# An antibody Fv against a halobacterial DUF4276 domain-containing protein

The target is a DUF4276 domain-containing protein from Halobacteria, possibly a single domain of it. Its site spans helices, strands and loops, mixing hydrophobic and charged side chains. All structures and binding effects described here come from computation, and none is a laboratory measurement.

Target sequence: MSHALFLVEGPDDDRFVKDVLEPEMDEHAEVFKYSEKPNDVVDQTIALFAGEHDSHYYVTDLDRGTDERGDCSNCDQRERHERRRYDIKSPFSILVAVDAVEGWYLAGVPDEMANEMAVYPPSDTTYVGKDEFVEVFCESDYESQEQLKIDITQKYEYDYDLARQRNDSFAYVADAVGL

Starting Fv: VH: EVQLQESGPSLVKPSQTLSLTCSVTGDISILGNWSWIRKFPGNKLEYMGYIFIVDYTNYHPSLKSRISITRDTSKNQYYLQLNSVTTEDTATYYCARDELAYWGQGTSVTVSS VL: DIVLTQSPATLSVTPGDSVSLSCRASQSVSLGRHWYQQKSHESPRLLIKYIAYLESGIPSRFSGSGSGTDFTLSINSVETEDFGMYFCQQSYGDLITFGGGTKLEIK

Here is the predicted structure of the unmutated complex.
Amino acid sequence: MSHALFLVEGPDDDRFVKDVLEPEMDEHAEVFKYSEKPNDVVDQTIALFAGEHDSHYYVTDLDRGTDERGDCSNCDQRERHERRRYDIKSPFSILVAVDAVEGWYLAGVPDEMANEMAVYPPSDTTYVGKDEFVEVFCESDYESQEQLKIDITQKYEYDYDLARQRNDSFAYVADAVGL
Amino acid sequence: EVQLQESGPSLVKPSQTLSLTCSVTGDISILGNWSWIRKFPGNKLEYMGYIFIVDYTNYHPSLKSRISITRDTSKNQYYLQLNSVTTEDTATYYCARDELAYWGQGTSVTVSS
Amino acid sequence: DIVLTQSPATLSVTPGDSVSLSCRASQSVSLGRHWYQQKSHESPRLLIKYIAYLESGIPSRFSGSGSGTDFTLSINSVETEDFGMYFCQQSYGDLITFGGGTKLEIK
Repeated sequence: MSHALFLVEGPDDDRFVKDVLEPEMDEHAEVFKYSEKPNDVVDQTIALFAGEHDSHYYVTDLDRGTDERGDCSNCDQRERHERRRYDIKSPFSILVAVDAVEGWYLAGVPDEMANEMAVYPPSDTTYVGKDEFVEVFCESDYESQEQLKIDITQKYEYDYDLARQRNDSFAYVADAVGL
Repeated sequence: EVQLQESGPSLVKPSQTLSLTCSVTGDISILGNWSWIRKFPGNKLEYMGYIFIVDYTNYHPSLKSRISITRDTSKNQYYLQLNSVTTEDTATYYCARDELAYWGQGTSVTVSS
Repeated sequence: DIVLTQSPATLSVTPGDSVSLSCRASQSVSLGRHWYQQKSHESPRLLIKYIAYLESGIPSRFSGSGSGTDFTLSINSVETEDFGMYFCQQSYGDLITFGGGTKLEIK
């Protein structure tokens, strides 16, 4: 059985990989959450596991205008920034969520599901960052963003074809991981 | 199936060092934390600290001066040392893995003269 | 330090009842909020992580909710194997704290 290593920022990304990506992949996903460790520990961990899996992915948000560690305006700038941050080299591929993983969450919510949840995502989620997700969440009856994200990926059926249409970075990632 | 088993003395004298071993069996990912937790009389739980791959350690601030967590990957074991113990260190000690999803069965340690 | 206050300390119920266990944090932090079960003579068992994420193999009658400083474990239709201690946990960076526990016992 093939194995993929995903380096992700935190729990929201971990959940997305495990609940949305992995079920449609031909590989098992092992996830490392890099925000939970100091940068030098992350760097050493990346170096240790380079080449230890069949596929290696580093997932990051574009976060235009909101990233305190860099002011990146496009995916190429974000990729270069993150490669320097942790000395990321081959065989890792950098996958950039535009504008953040929150956009991927909303991208797969079709109208029928949206009505049941009373959660109404935009038709183009490439402009959805953390603040835009908060706006959608605040208009809902959900008690927390975590519950909303969990329901999208566990309680309801995520729509992969719609997600590809609503978010080009999801379409890219889906092709890259073999969906 | 992953299994964790704590071992070590059940009685330690004040001022001595408490040394415990966690033996792990089964197929485990090495990308998790190897953690120690203790449960005091009265049901209070305290997270003591962990060791991670590349031997990175993180300890509860109140224990930093006297705790050491180490591992031996060839034996699939990790270790707790707690120096200069007092009666307040009397507890049941657990090892745990992978965001505390796997726990050992616990070992009771009494610190008494 | 972040203090977790669980209430009630003891909850006496009949199998088939639905119950909620409360945990209040002294500060609102967002990273980790988890629930554990510990039955007599057993080790703690992770039930729910990140407020509402049900751990693999845990029955769907368990659920979690919450926001800000308050979070809740709910058990819909308690079964006899559910009796025991329940602990909440909060993590923020490397700071991990546990609540004092709620004992779920048969009426």

Numbering is sequential along each chain. Binder residues are labelled heavy or light; all others belong to the target. Each design is made from, and compared with, the best so far, called the reference.

## The CDR2 loops of both chains

Relative to the reference, heavy p.Tyr56Trp is predicted to make the Fv a far poorer binder. Heavy Tyr56, in CDR-H2, lies against Lys37, Pro38 and Val41. The variant has no reliable pose, so its contacts are unknown, but the larger indole may not fit this surface.

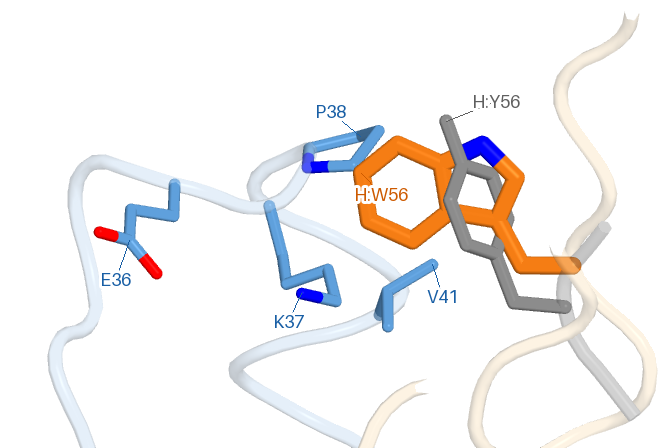
Heavy p.Tyr56Trp overlaid on the earlier design's pose near Lys37, Pro38 and Val41, with the old side chain gray, the new one orange and target residues blue. The close-ups each come from a single predicted structure, whose polar contacts are dashed; the discussion ignores those that don't recur across predictions.

In the light p.Ala52Asp variant, the modelled hold on the target is much weaker. In CDR-L2, light Ala52 grazes Gln147 and Ile150, while aspartate grazes only Gln147. Light Tyr50 loses its Pro11 contact and Lys33 hydrogen bond, and light Ile51 leaves Glu146. A carboxylate near that acidic residue may displace the loop.

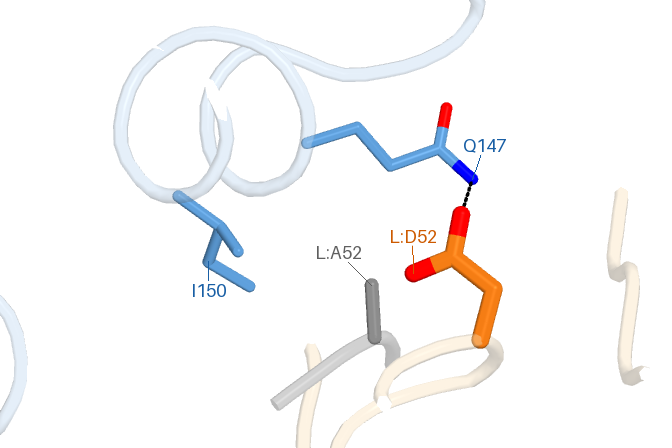
Light p.Ala52Asp with Gln147 and Ile150.

For heavy p.Val54His combined with light p.Leu54His, the computed outcome is strongly negative. Heavy Val54 rests on Gln44, and light Leu54 only brushes Gln154. The variant cannot be placed with confidence, and neither histidine can be singled out as the cause.

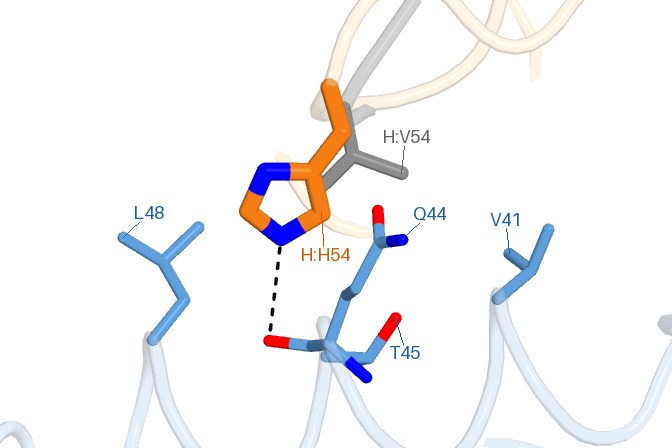
Heavy p.Val54His with Val41, Gln44, Thr45 and Leu48.

For heavy p.Ile53Trp, predicted binding is far lower. Heavy Ile53 meets a hydrophobic patch formed by Leu48 and Phe49. Tryptophan is also hydrophobic but plausibly too bulky here, although no dependable pose is available to confirm this.

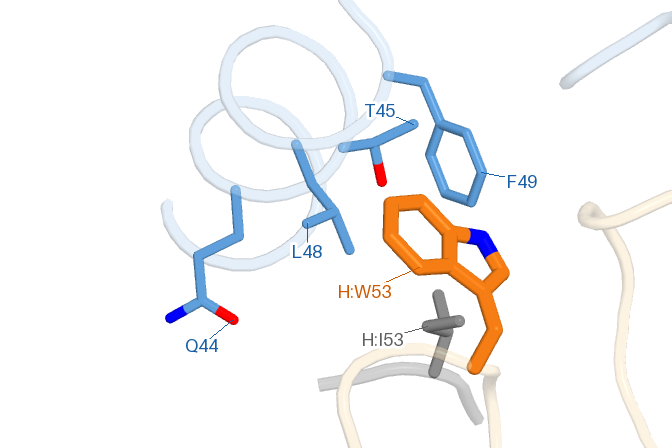
Heavy p.Ile53Trp with Gln44, Thr45, Leu48 and Phe49.

The call for heavy p.Tyr56Val is that computed binding is sharply down. The pose is again uncertain. Valine probably cannot span Lys37, Pro38 and Val41, and together with the tryptophan result this suggests that the surface suits a ring of tyrosine's size.

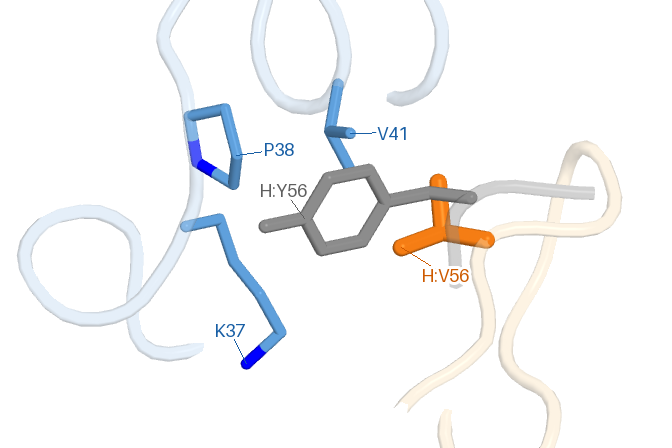
Heavy p.Tyr56Val with Lys37, Pro38 and Val41.

## The CDR1 loops and neighbouring positions

According to the prediction, heavy p.Ile30Leu binds better than the reference. Both isomers pack against Phe49 from CDR-H1, so the contacts do not explain the gain. Leucine branches farther from the backbone and may settle more easily against the ring. This design becomes the reference.

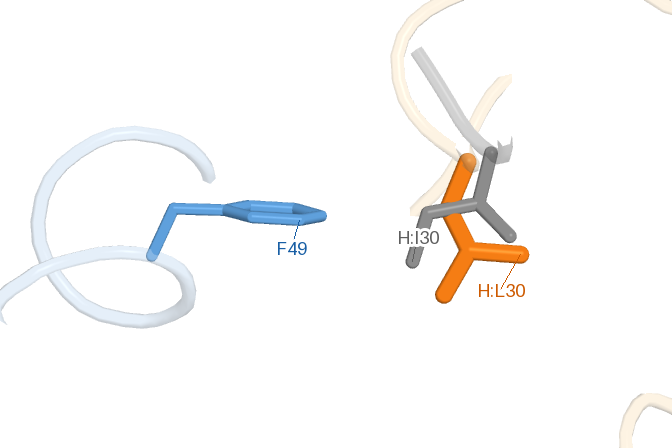
Heavy p.Ile30Leu with Phe49.

Heavy p.Tyr50Ile makes the Fv a much poorer binder in the model. Heavy Tyr50 lies along Lys37, whereas isoleucine makes no lasting target contact. The hydrogen bonds from heavy Ser29 to Glu30 and heavy Asn33 to Lys37 disappear. Heavy Leu31 trades Phe32 for Leu5, and heavy Val54 gains Val41, suggesting that the heavy chain shifts without the ring.

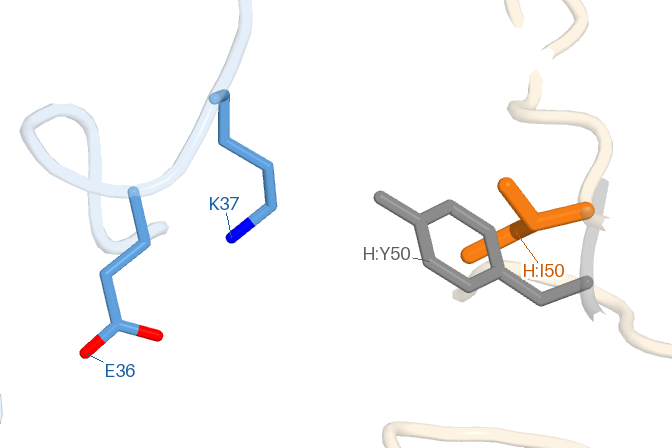
Heavy p.Tyr50Ile with Glu36 and Lys37.

With light p.Leu31Phe, the predicted hold on the target is essentially unchanged. Light Leu31, in CDR-L1, packs against Pro11, while phenylalanine only skims Pro11 and Ser35. The extra bulk appears tolerated but unproductive, and leucine stays.

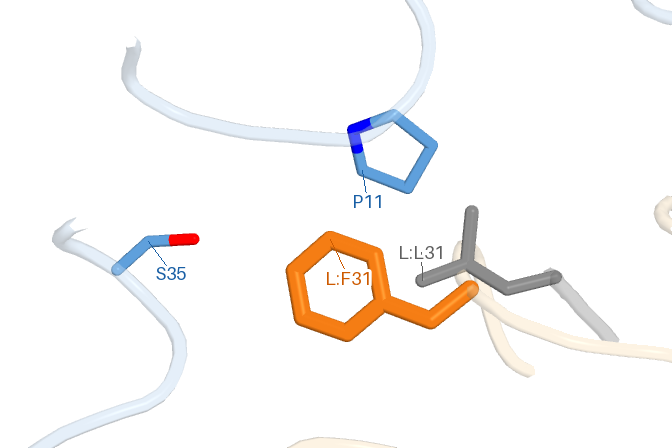
Light p.Leu31Phe with Pro11 and Ser35.

Computed against the reference, heavy p.Ser29Arg is negative for binding. Heavy Ser29 hydrogen-bonds to Glu30. Arginine could in principle form a salt bridge there, yet it makes only glancing contact with Glu30 and Val31. The short hydroxyl side chain seems better matched to the distance.

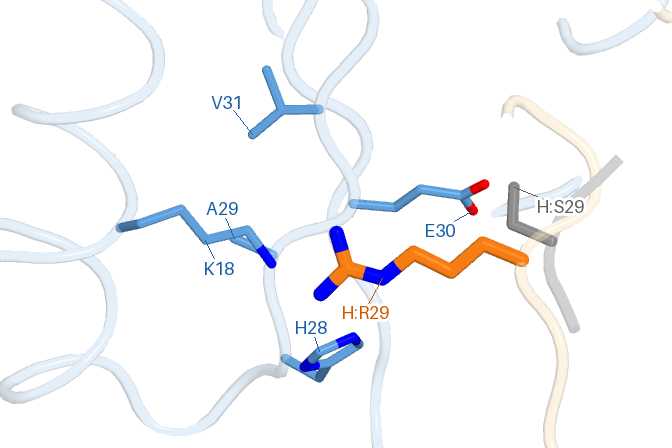
Heavy p.Ser29Arg with Glu30, Val31 and nearby target residues.

For heavy p.Val54Thr, modelled binding is higher. Threonine keeps valine's shape and its contact with Gln44, replacing a methyl group with a hydroxyl. No new hydrogen bond appears, but a small polar residue may better suit the glutamine and surrounding solvent. The mutation is carried forward.

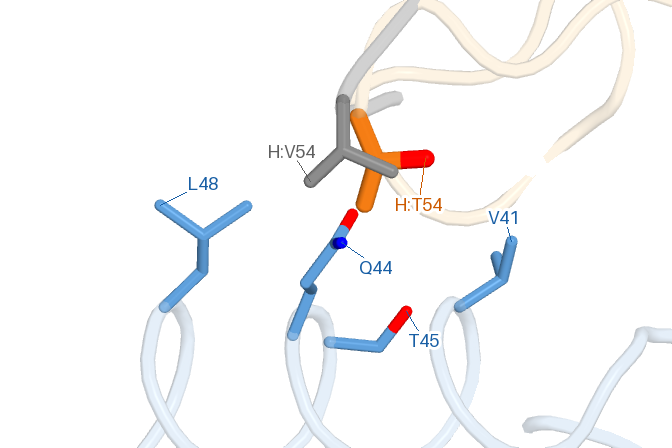
Heavy p.Val54Thr with Val41, Gln44, Thr45 and Leu48.

The prediction for heavy p.Leu30Val together with light p.Asp94Lys is that binding is steeply down. Heavy Leu30 contacts Phe49, and light Asp94, in CDR-L3, just reaches Glu36. No trustworthy pose emerges. The shortened side chain, the charge reversal or both could be responsible.

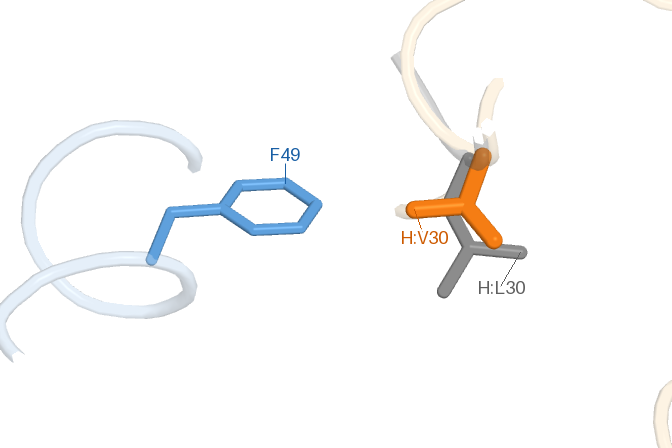
Heavy p.Leu30Val with Phe49.

## The edge of CDR-L2

The variant carrying light p.Tyr53Glu and light p.Leu95Pro is predicted to bind better than the reference. Light Tyr53 lies against Arg15, Asp19, Ile150 and Gln154, hydrogen-bonding to Asp19. Glutamate instead forms a salt bridge with Arg15 and a hydrogen bond with Gln154, and keeps the Ile150 contact, though it sits near the like-charged Asp19. Light Leu31 now packs against Pro11 and Glu146.

Neither leucine nor proline at light position 95 steadily touches the target. The salt bridge is a plausible source of the gain, but proline may also help by stiffening CDR-L3, and their effects are not separated. Both mutations enter the reference.

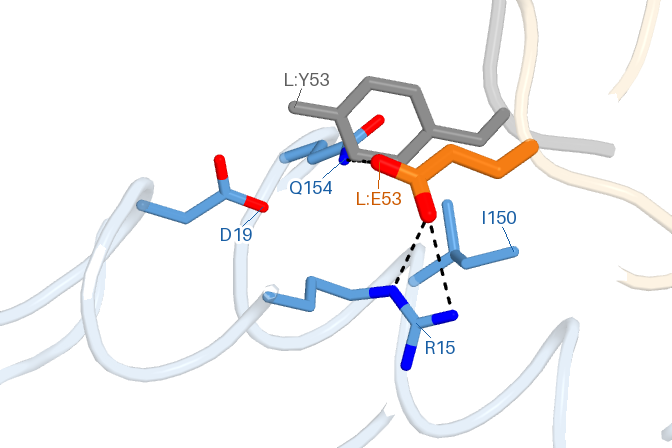
Light p.Tyr53Glu with Arg15, Asp19, Ile150 and Gln154.

Light p.Leu54Lys gives a roughly equivalent binder by prediction. Neither residue holds a stable contact with the target. Light Glu53 loses both its Gln154 hydrogen bond and its closeness to Asp19, changes that may offset each other. The mutation is not retained.

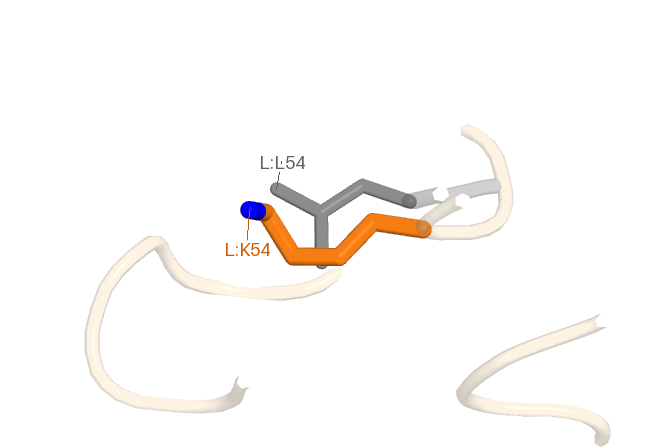
Light p.Leu54Lys, with no target residue near enough to be drawn.

## The surfaces around Lys37 and Glu146

In the heavy p.Phe52Val variant, the computed hold on the target is weaker. Heavy Phe52 reaches Phe32, Lys37, Val41 and Thr45, while valine scarcely meets Lys37 and Val41. Heavy Leu30 also leaves Phe49, and heavy Tyr56 leaves Lys37, so the ring appears to seat its neighbours as well.

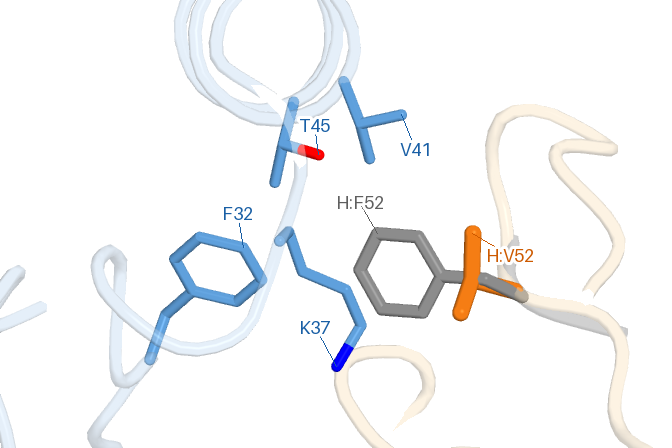
Heavy p.Phe52Val with Phe32, Lys37, Val41 and Thr45.

For heavy p.Phe52Tyr, the modelled outcome is negative for binding. Tyrosine keeps Lys37 and Val41 but loses Phe32 and Thr45. Lys37 also loses its hydrogen bond with heavy Asn33 and its packing with heavy Tyr50 and Tyr56. The added hydroxyl probably prevents the ring from sitting as deeply.

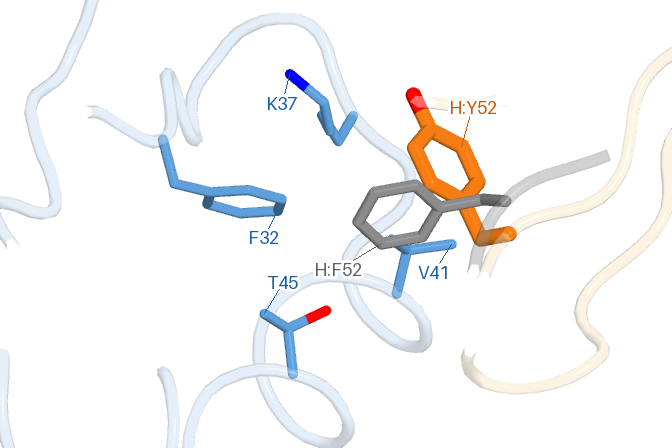
Heavy p.Phe52Tyr with Phe32, Lys37, Val41 and Thr45.

For light p.Ile51His, predicted binding is lower. Both side chains rest against Glu146, and the only other change is that light Glu53 is no longer close to Asp19. These contacts do not account for the decline.

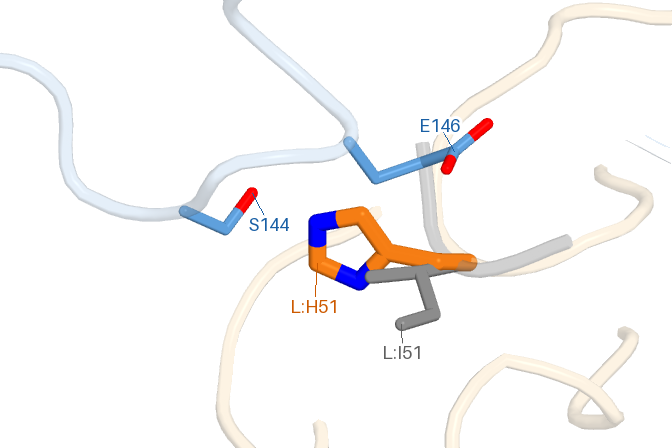
Light p.Ile51His with Ser144 and Glu146.

The computed call for heavy p.Tyr50Ala is that binding is down. Alanine, like isoleucine, fails to keep the tyrosine's contact with Lys37, and the hydrogen bond from heavy Asn33 to Lys37 is again lost. Heavy Phe52 lets go of Phe32 and Thr45. Heavy Glu99 gains a salt bridge with Lys37, which apparently does not compensate for the missing ring.

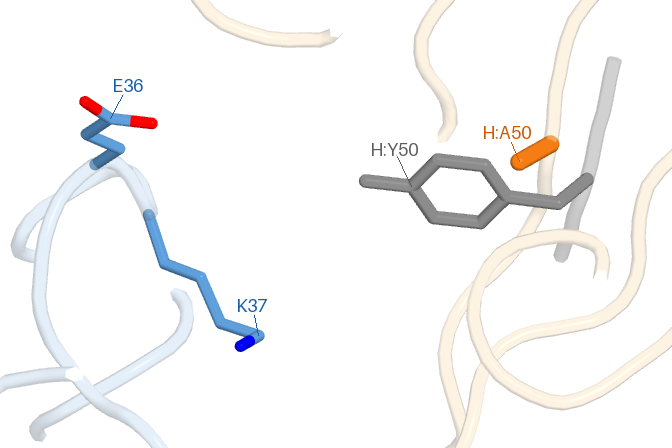
Heavy p.Tyr50Ala with Glu36 and Lys37.

## The resulting interface

The best design carries heavy p.Ile30Leu and p.Val54Thr with light p.Tyr53Glu and p.Leu95Pro. It is predicted to bind far better than the starting Fv, and its interface is modelled with confidence.

Final Fv: VH: EVQLQESGPSLVKPSQTLSLTCSVTGDISLLGNWSWIRKFPGNKLEYMGYIFITDYTNYHPSLKSRISITRDTSKNQYYLQLNSVTTEDTATYYCARDELAYWGQGTSVTVSS VL: DIVLTQSPATLSVTPGDSVSLSCRASQSVSLGRHWYQQKSHESPRLLIKYIAELESGIPSRFSGSGSGTDFTLSINSVETEDFGMYFCQQSYGDPITFGGGTKLEIK

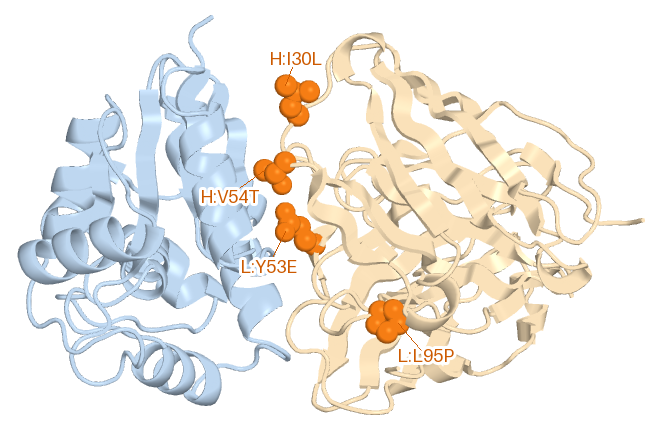
The whole final complex, with the target pale blue, the binder pale orange and side chains that differ from the start as orange spheres.

The predictions favor an aromatic cluster around Lys37 and Val41, made of heavy Tyr50, Phe52 and Tyr56 and supported by a hydrogen bond from heavy Asn33. Beside it, they favor medium-sized aliphatic side chains against Phe49, supplied by heavy Leu30, Leu31 and Ile53. Small hydroxyl-bearing residues suit the polar margins, with heavy Ser29 at Glu30 and heavy Thr54 at Gln44. Heavy Glu99 pairs with Lys33 throughout the start and final interfaces, although no mutation tests it.

On the light chain, the predictions favor a small residue at position 52, isoleucine at 51 against Glu146, and glutamate at 53 facing Arg15, the last tested only alongside proline at 95. They disfavor shrinking or enlarging the heavy-chain aromatic cluster, tryptophan at heavy 53, arginine at heavy 29, aspartate at light 52 and histidine at light 51.